# An antibody Fv against a Rieske-type ferredoxin

The starting design is an antibody Fv that rests loops from both chains on the naphthalene 1,2-dioxygenase system ferredoxin subunit from Pirellulaceae. All structures and binding outcomes here are computed, and none has experimental support.

Target: MPNWIDVAAEADCQLGQALEVVAAKRMVAVYHTEEGYFATDGMCAHQGGPVGQGELCGNIVTCPWHGWQYDVTSGKHLLSSIHLDCYPVKVEDGRIWVDIPSDDEG

Starting design: VH: EVQLVQSGAEVKKPGESLRISCKGSGYTFTDYYIEWVRQMPGKGLEWMGDIFPGDSETNYSPSFQGHVTISADKSISTAYLQWSSLKASDTAMYYCARHKGPGRYGFAYWGQGTLVTVSS VL: DIVMTQTPLSLPVTPGEPASISCKSSQSLVYSKSGISFLTWYLQKPGQSPQLLIYWASFRASGVPDRFSGSGSGTDFTLKISRVEAEDVGVYYCQNLFQKPLTFGQGTKLEIK

In silico complex, binder last:
Amino acid sequence: MPNWIDVAAEADCQLGQALEVVAAKRMVAVYHTEEGYFATDGMCAHQGGPVGQGELCGNIVTCPWHGWQYDVTSGKHLLSSIHLDCYPVKVEDGRIWVDIPSDDEG
Amino acid sequence: EVQLVQSGAEVKKPGESLRISCKGSGYTFTDYYIEWVRQMPGKGLEWMGDIFPGDSETNYSPSFQGHVTISADKSISTAYLQWSSLKASDTAMYYCARHKGPGRYGFAYWGQGTLVTVSS
Amino acid sequence: DIVMTQTPLSLPVTPGEPASISCKSSQSLVYSKSGISFLTWYLQKPGQSPQLLIYWASFRASGVPDRFSGSGSGTDFTLKISRVEAEDVGVYYCQNLFQKPLTFGQGTKLEIK
């Protein structure tokens, strides 16, 4: 079942920007590219750097801590097989929604 | 289901070598640090170090630098903790752990522990 | 290294009563741009591996009952149990996740008196 969460105003993530949000007990990064909106895990797999505060160029975000680069459309690190999870995004009525799995309570 | 399964208990003598293992399953092994934690009998938890299997980067607590070696074999999703020469003071429970999510979410998954006993 | 100091180290409690554990770090654990404090709480029940209770100072991990709550920011943190149950017996640890080494506090042993 989808778990759509309202994470930000559309105006808060302008074209070419990444945005860091906390939603569904996760840190999530949202990106506005020419191809639309994307979302991934918000912490770099390498050392936990804040990818949502990184520089976005086209579809490529650069983590500000150690410069790891990810394709935001797939979550894939450009130089390895490492990847971040991706989450579906929709924009409705000026709000950005992300489909983030709920934590299991078990 | 994310699981970390550790190798069985060990009884060793001072001066012997030892390698214990932690096998991860149910997730992409190369995407997460494996953390090693020591607990001496009746004592608290001590962070020993970790490895990021994706690039083999290792980090050691200063208390353990030079005393243990942390490594991984990503082809079999297994991390290792190794001593070249055990001391009686190495007698402890050793845990491996993984964070809840990528980054700094806290150690949500723990192995069952490997008890290492080092005595004459 | 960041030193994590827990008080008290021993905490006898009557079932049904509240409990509170303090953890202080020798330097700030705040991730400055996010405002998140990288402080974690664990419970180790007798004979078991540790289990994650709270991350980022105040977020309950999956399956952790509502009676557990974390608060604080920066250097001063508190774990509270609103009504202690018999199953809460064990040792509670705080941990720094801000920078390596990822140091633990000394532990607080919670016992039923």

Numbering is sequential along each chain. The heavy chain meets the target loop around Ala45, His46 and Gln47, and inserts its Tyr105 between target Arg26 and Met43. The light chain lays mostly aromatic side chains over target Val22, Lys25, Met27, Pro50 and Trp65. Each mutant is built on the incumbent, the best design so far, and compared with it.

## Heavy-chain Ser52 and His104

If serine in place of Phe52 and histidine in place of Arg104 are introduced, the predicted verdict is impaired binding. In CDR-H2, Phe52 packs on target Ala45 and Ile82, while Arg104 in CDR-H3 hydrogen-bonds to the target Gln47 backbone. The mutant cannot be placed reliably, so either loss could be responsible.

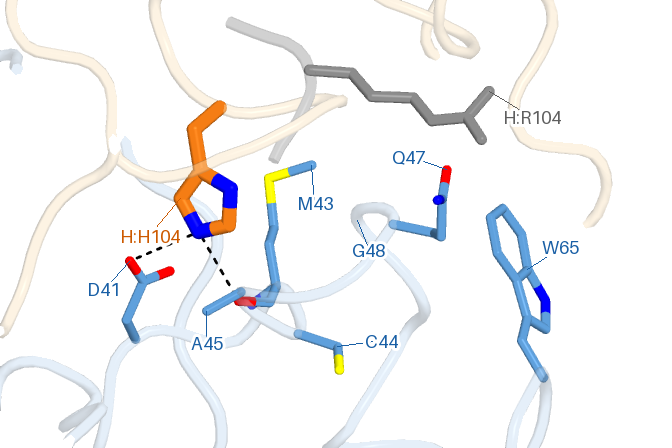
Histidine (orange) in place of heavy-chain Arg104 (gray), with target residues including Gln47 and Trp65 in blue. Dashes in these pictures mark polar contacts in a single prediction; some don't hold up in repeat predictions, and the text doesn't count them.

## Light-chain Val34

With valine in place of Ser34, predicted recognition is better. This CDR-L1 serine only grazes the target, whereas valine packs against target Glu20 and Met27. Its branched, nonpolar side chain probably fills spare room. The mutant becomes the incumbent.

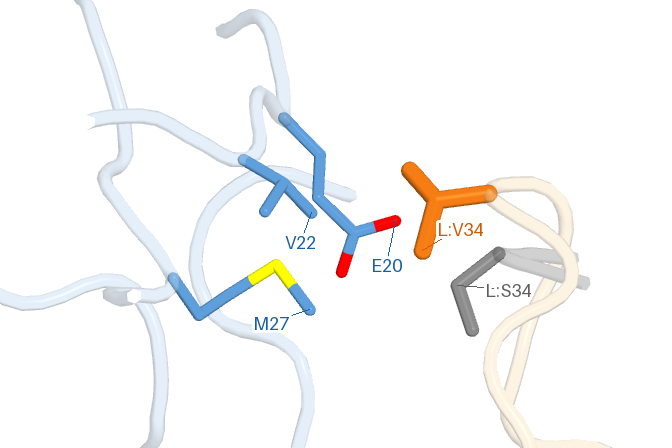
Valine in place of light-chain Ser34, with target Glu20, Val22 and Met27.

## Light-chain Tyr36

For modelled binding, tyrosine in place of Ile36 is strongly detrimental. The isoleucine, also in CDR-L1, rests on target Met27, and the mutant has no dependable pose. The ring may be too large for this space.

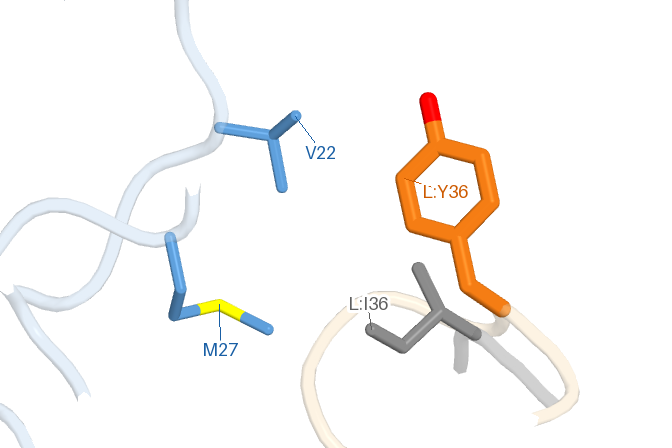
Tyrosine in place of light-chain Ile36, with target Val22 and Met27.

## Heavy-chain Thr105

Threonine in place of Tyr105 hurts predicted binding. Besides packing on target Arg26 and Met43, the tyrosine hydrogen-bonds to the target Met27 backbone. Threonine merely brushes Met43 and seems too short for either job.

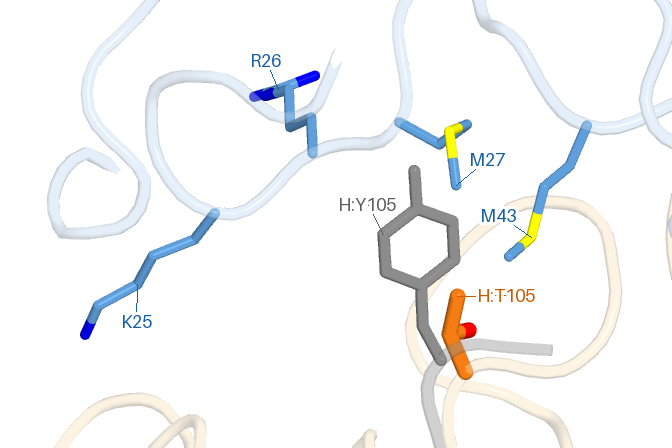
Threonine in place of heavy-chain Tyr105, with target Arg26, Met27 and Met43.

## Heavy-chain Glu33

Introducing glutamate in place of Tyr33 improves predicted binding. The CDR-H1 tyrosine packs on target Gln47 and hydrogen-bonds to its side chain and backbone, while glutamate keeps only the side-chain bond. These contacts do not explain the gain. The mutant becomes the incumbent.

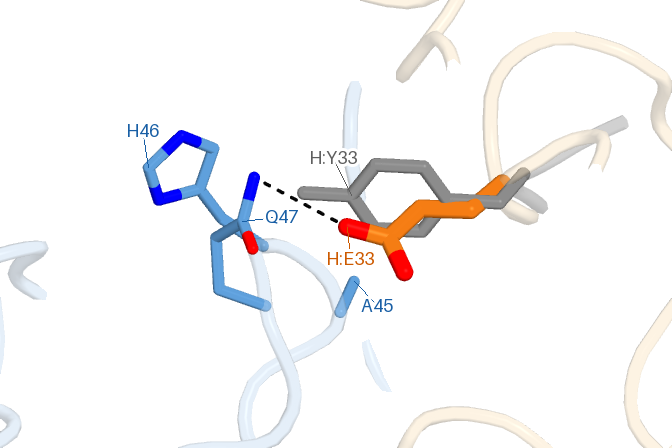
Glutamate in place of heavy-chain Tyr33, with target His46 and Gln47.

## Heavy-chain Arg105

With arginine in place of Tyr105, modelled recognition is far poorer than in the incumbent. The tyrosine's packing and backbone bond give way to a positive charge near target Arg26, which probably repels it. Light-chain Tyr31 also loses contact with target Gly48 and Trp65.

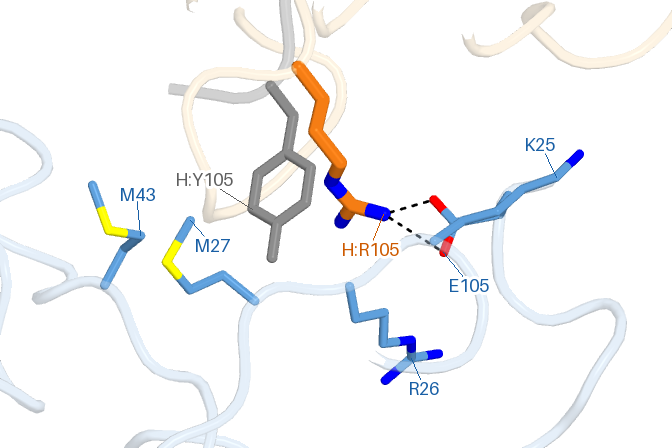
Arginine in place of heavy-chain Tyr105, with target Arg26, Met27 and Met43.

## Heavy-chain Ile52 and Phe105

If isoleucine in place of Phe52 and phenylalanine in place of Tyr105 are introduced, the predicted verdict is severe impairment. The first removes a ring lying against target Ala45, His46, Trp68 and Ile82, and the second removes the hydroxyl available to the target Met27 backbone. No reliable pose emerges, and the effects cannot be separated.

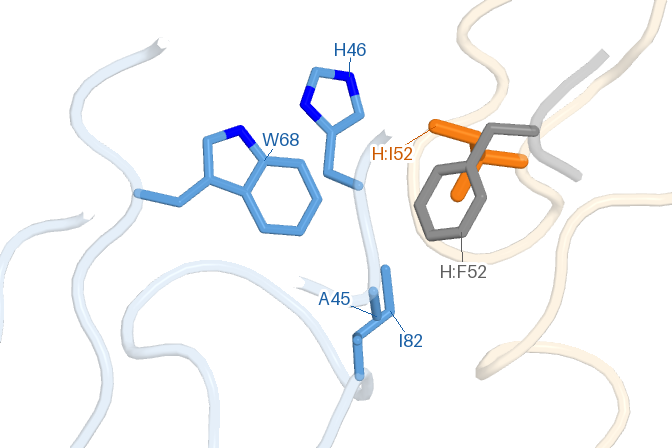
Isoleucine in place of heavy-chain Phe52, with target Ala45, His46, Trp68 and Ile82.

## Heavy-chain Glu102 and light-chain Leu38

With glutamate in place of heavy-chain Pro102 and leucine in place of light-chain Phe38, predicted recognition is essentially intact. Proline packs on target Asp41, whereas glutamate brings a like charge near it but packs on target Ala45. Leucine gives up most of the phenylalanine's contact with target Met43. Gains and losses may offset each other, and the incumbent stays.

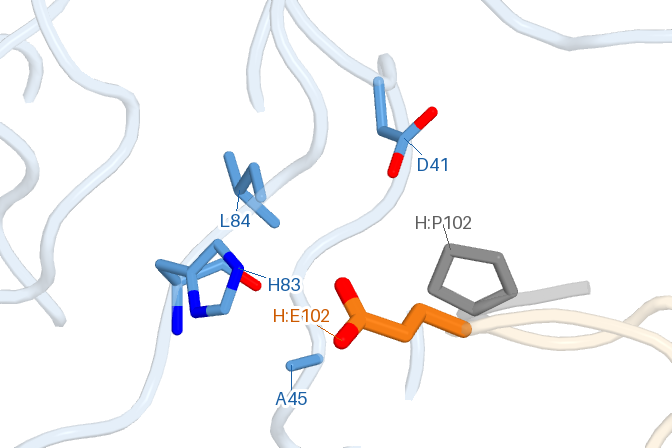
Glutamate in place of heavy-chain Pro102, with target Asp41 and Ala45.

## Heavy-chain Ala105

For modelled binding, alanine in place of Tyr105 is highly detrimental. A methyl group can reproduce neither the ring's packing on target Arg26 and Met43 nor the bond to target Met27. The mutant's position is uncertain, consistent with the loss of an anchor.

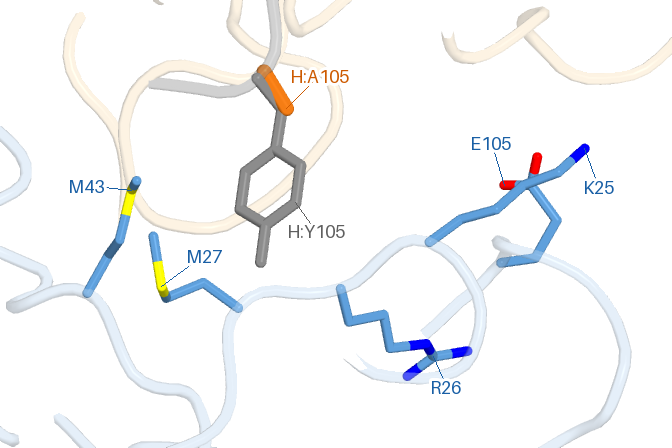
Alanine in place of heavy-chain Tyr105, with target Arg26, Met27 and Met43.

## Heavy-chain Tyr100 and Lys104

Tyrosine in place of Lys100, together with lysine in place of Arg104, hurts predicted binding. Lys100 only skims target Glu105, while the tyrosine packs on and hydrogen-bonds to target Asp103. Lys104 keeps arginine's packing on target Trp65 and adds target Met43, but loses the bond to the target Gln47 backbone. That loss may contribute, although neighbouring contacts also shift.

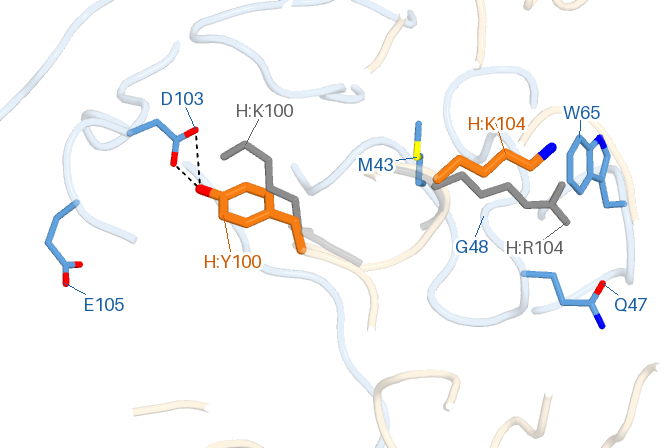
Tyrosine and lysine in place of heavy-chain Lys100 and Arg104, with target Gln47, Trp65 and Asp103.

## Light-chain Tyr59

Introducing tyrosine in place of Phe59 brings no real shift in predicted binding. Either ring at this CDR-L2 position packs on target Val22 and Lys25, and the hydroxyl finds no partner on the target. Phenylalanine is retained.

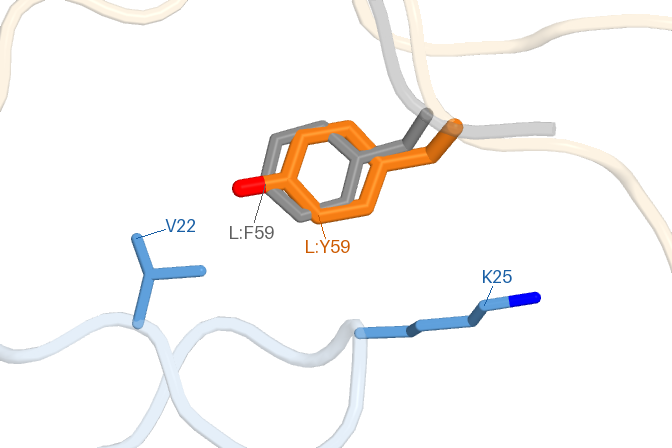
Tyrosine in place of light-chain Phe59, with target Val22 and Lys25.

## Heavy-chain Glu104

With glutamate in place of Arg104, modelled recognition is much poorer than in the incumbent. Glutamate packs on target Met43 but loses the contacts with target Trp65 and the Gln47 backbone. A carboxylate cannot donate a hydrogen bond as arginine does, which plausibly explains part of the decline.

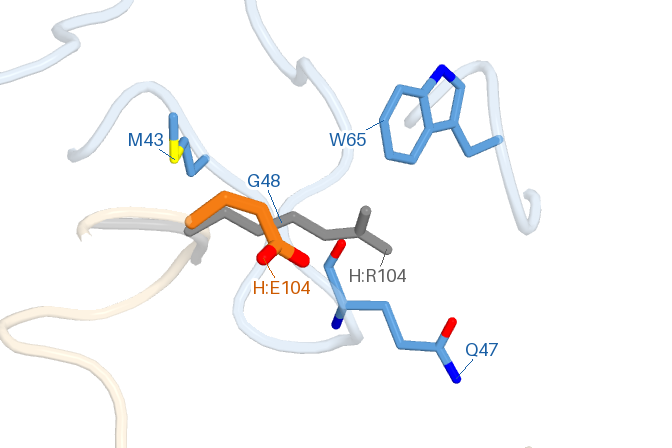
Glutamate in place of heavy-chain Arg104, with target Met43, Gln47 and Trp65.

## Heavy-chain Thr33

If threonine in place of Glu33 is introduced, the predicted verdict is little change. The bond to target Gln47 disappears and threonine only grazes target His46, while heavy-chain Pro102 gains packing on target Ala45. The bond thus appears dispensable, though glutamate stays.

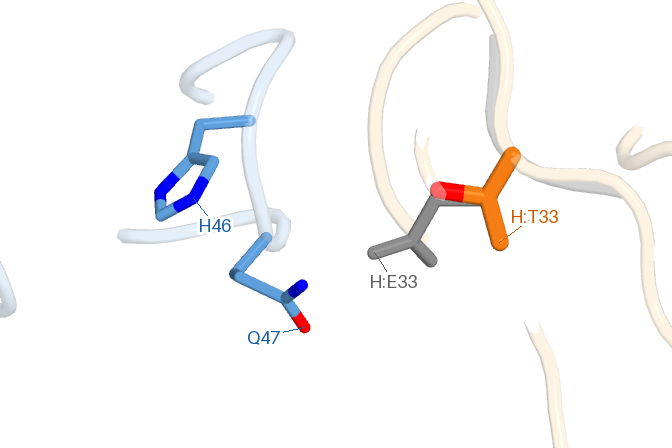
Threonine in place of heavy-chain Glu33, with target His46 and Gln47.

## Heavy-chain Asn101 and light-chain Arg34

With asparagine in place of heavy-chain Gly101 and arginine in place of light-chain Val34, predicted recognition is poorer. Glycine has no stable contact, and asparagine barely reaches target Arg26. Arginine trades valine's packing on target Glu20, Val22 and Met27 for a bond to the Glu20 backbone. The lost nonpolar contact is a plausible cause, though neither replacement is isolated.

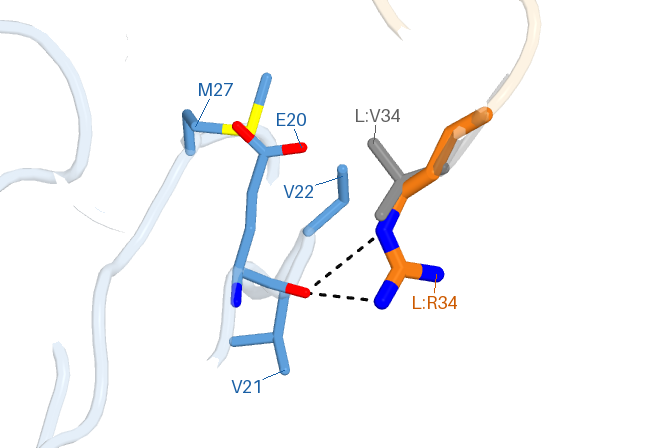
Arginine in place of light-chain Val34, with target Glu20, Val22 and Met27.

## Light-chain Gly36 and Trp55

For modelled binding, glycine in place of Ile36 with tryptophan in place of Tyr55 is strongly detrimental. Glycine forfeits the packing on target Val22. At framework position 55, tryptophan leans on target Lys25 but lacks the tyrosine's bond to its backbone. Both losses may matter.

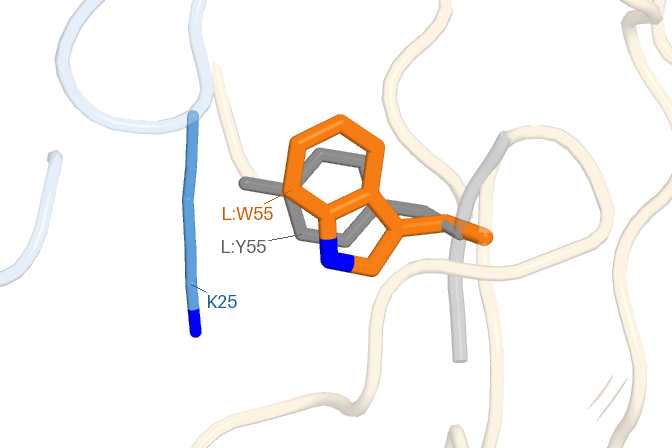
Tryptophan in place of light-chain Tyr55, with target Lys25.

## Light-chain Phe31 and His59

Phenylalanine in place of Tyr31, together with histidine in place of Phe59, greatly hurts predicted binding. Phe31 still packs on target Met27, Pro50 and Trp65 but, lacking a hydroxyl, loses the bond to the target Gly48 backbone. The smaller, more polar His59 keeps target Lys25 and loses target Val22. The share of each is unresolved.

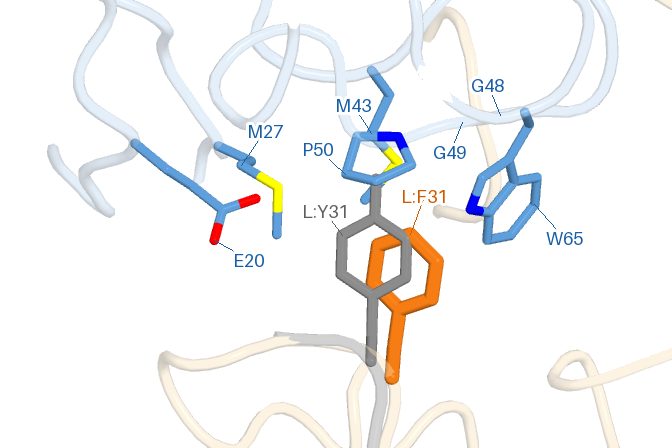
Phenylalanine in place of light-chain Tyr31, with target Met27, Gly48, Pro50 and Trp65.

## Heavy-chain Met55 and Arg101

Introducing methionine in place of Asp55 and arginine in place of Gly101 improves predicted binding. Methionine exchanges a hydrogen bond to target His46 for packing on target Trp68. Where glycine makes no lasting contact, arginine forms salt bridges with target Asp41 and Asp85 and hydrogen-bonds to target Tyr87. It also packs on target Arg26, whose like charge the aspartates probably offset. Credit cannot be divided, and both replacements enter the incumbent.

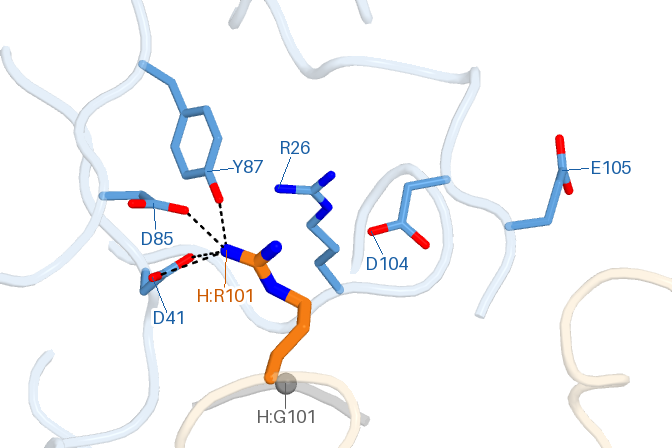
Arginine in place of heavy-chain Gly101, with target Arg26, Asp41, Asp85 and Tyr87.

## Heavy-chain Trp105 and light-chain Phe55

With tryptophan in place of heavy-chain Tyr105 and phenylalanine in place of light-chain Tyr55, modelled recognition is poorer than in the incumbent. Tryptophan still packs on target Arg26 and Met43, and phenylalanine rests on target Lys25. However, the bonds to the target backbone at Met27 and Lys25 vanish, suggesting that at least one of the hydroxyls matters.

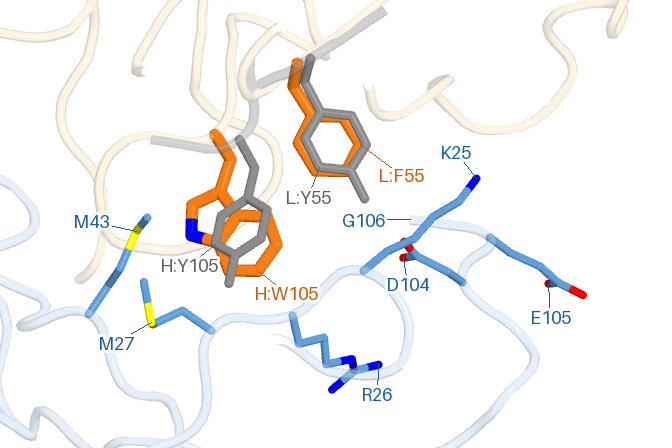
Tryptophan in place of heavy-chain Tyr105 and phenylalanine in place of light-chain Tyr55, with target Lys25, Arg26, Met27 and Met43.

## The resulting design

The best design carries heavy-chain Glu33, Met55 and Arg101 and light-chain Val34. It is predicted to bind far better than the start, with moderate confidence in the modelled interface.

Final design: VH: EVQLVQSGAEVKKPGESLRISCKGSGYTFTDYEIEWVRQMPGKGLEWMGDIFPGMSETNYSPSFQGHVTISADKSISTAYLQWSSLKASDTAMYYCARHKRPGRYGFAYWGQGTLVTVSS VL: DIVMTQTPLSLPVTPGEPASISCKSSQSLVYSKVGISFLTWYLQKPGQSPQLLIYWASFRASGVPDRFSGSGSGTDFTLKISRVEAEDVGVYYCQNLFQKPLTFGQGTKLEIK

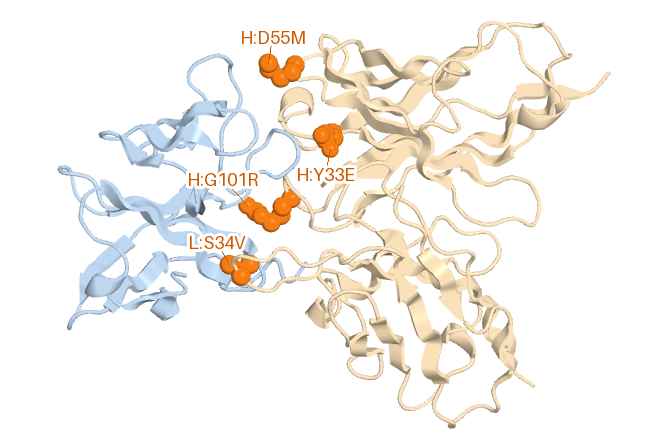
The final complex, with the target pale blue, the binder pale orange and side chains that differ from the start as orange spheres.

## What the target wants from a binder

The predictions favor tyrosine at heavy-chain 105, packed on target Arg26 and Met43 and bonded to the Met27 backbone, and arginine at heavy-chain 104, reaching the target Gln47 backbone. Heavy-chain 33 does better with glutamate than with tyrosine, and threonine serves about equally.

On the light chain, the models favor compact nonpolar residues, Val34 and Ile36, over target Val22 and Met27, with phenylalanine or tyrosine at 59.

Evidence from paired replacements is less direct. It supports heavy-chain Arg101 at target Asp41 and Asp85, heavy-chain Phe52 and Met55 near target Trp68, and light-chain Tyr31 and Tyr55, whose hydroxyls can reach the target backbone.

The predictions argue against small or positively charged side chains at heavy-chain 105, a negative charge at heavy-chain 104, and a bulky ring at light-chain 36.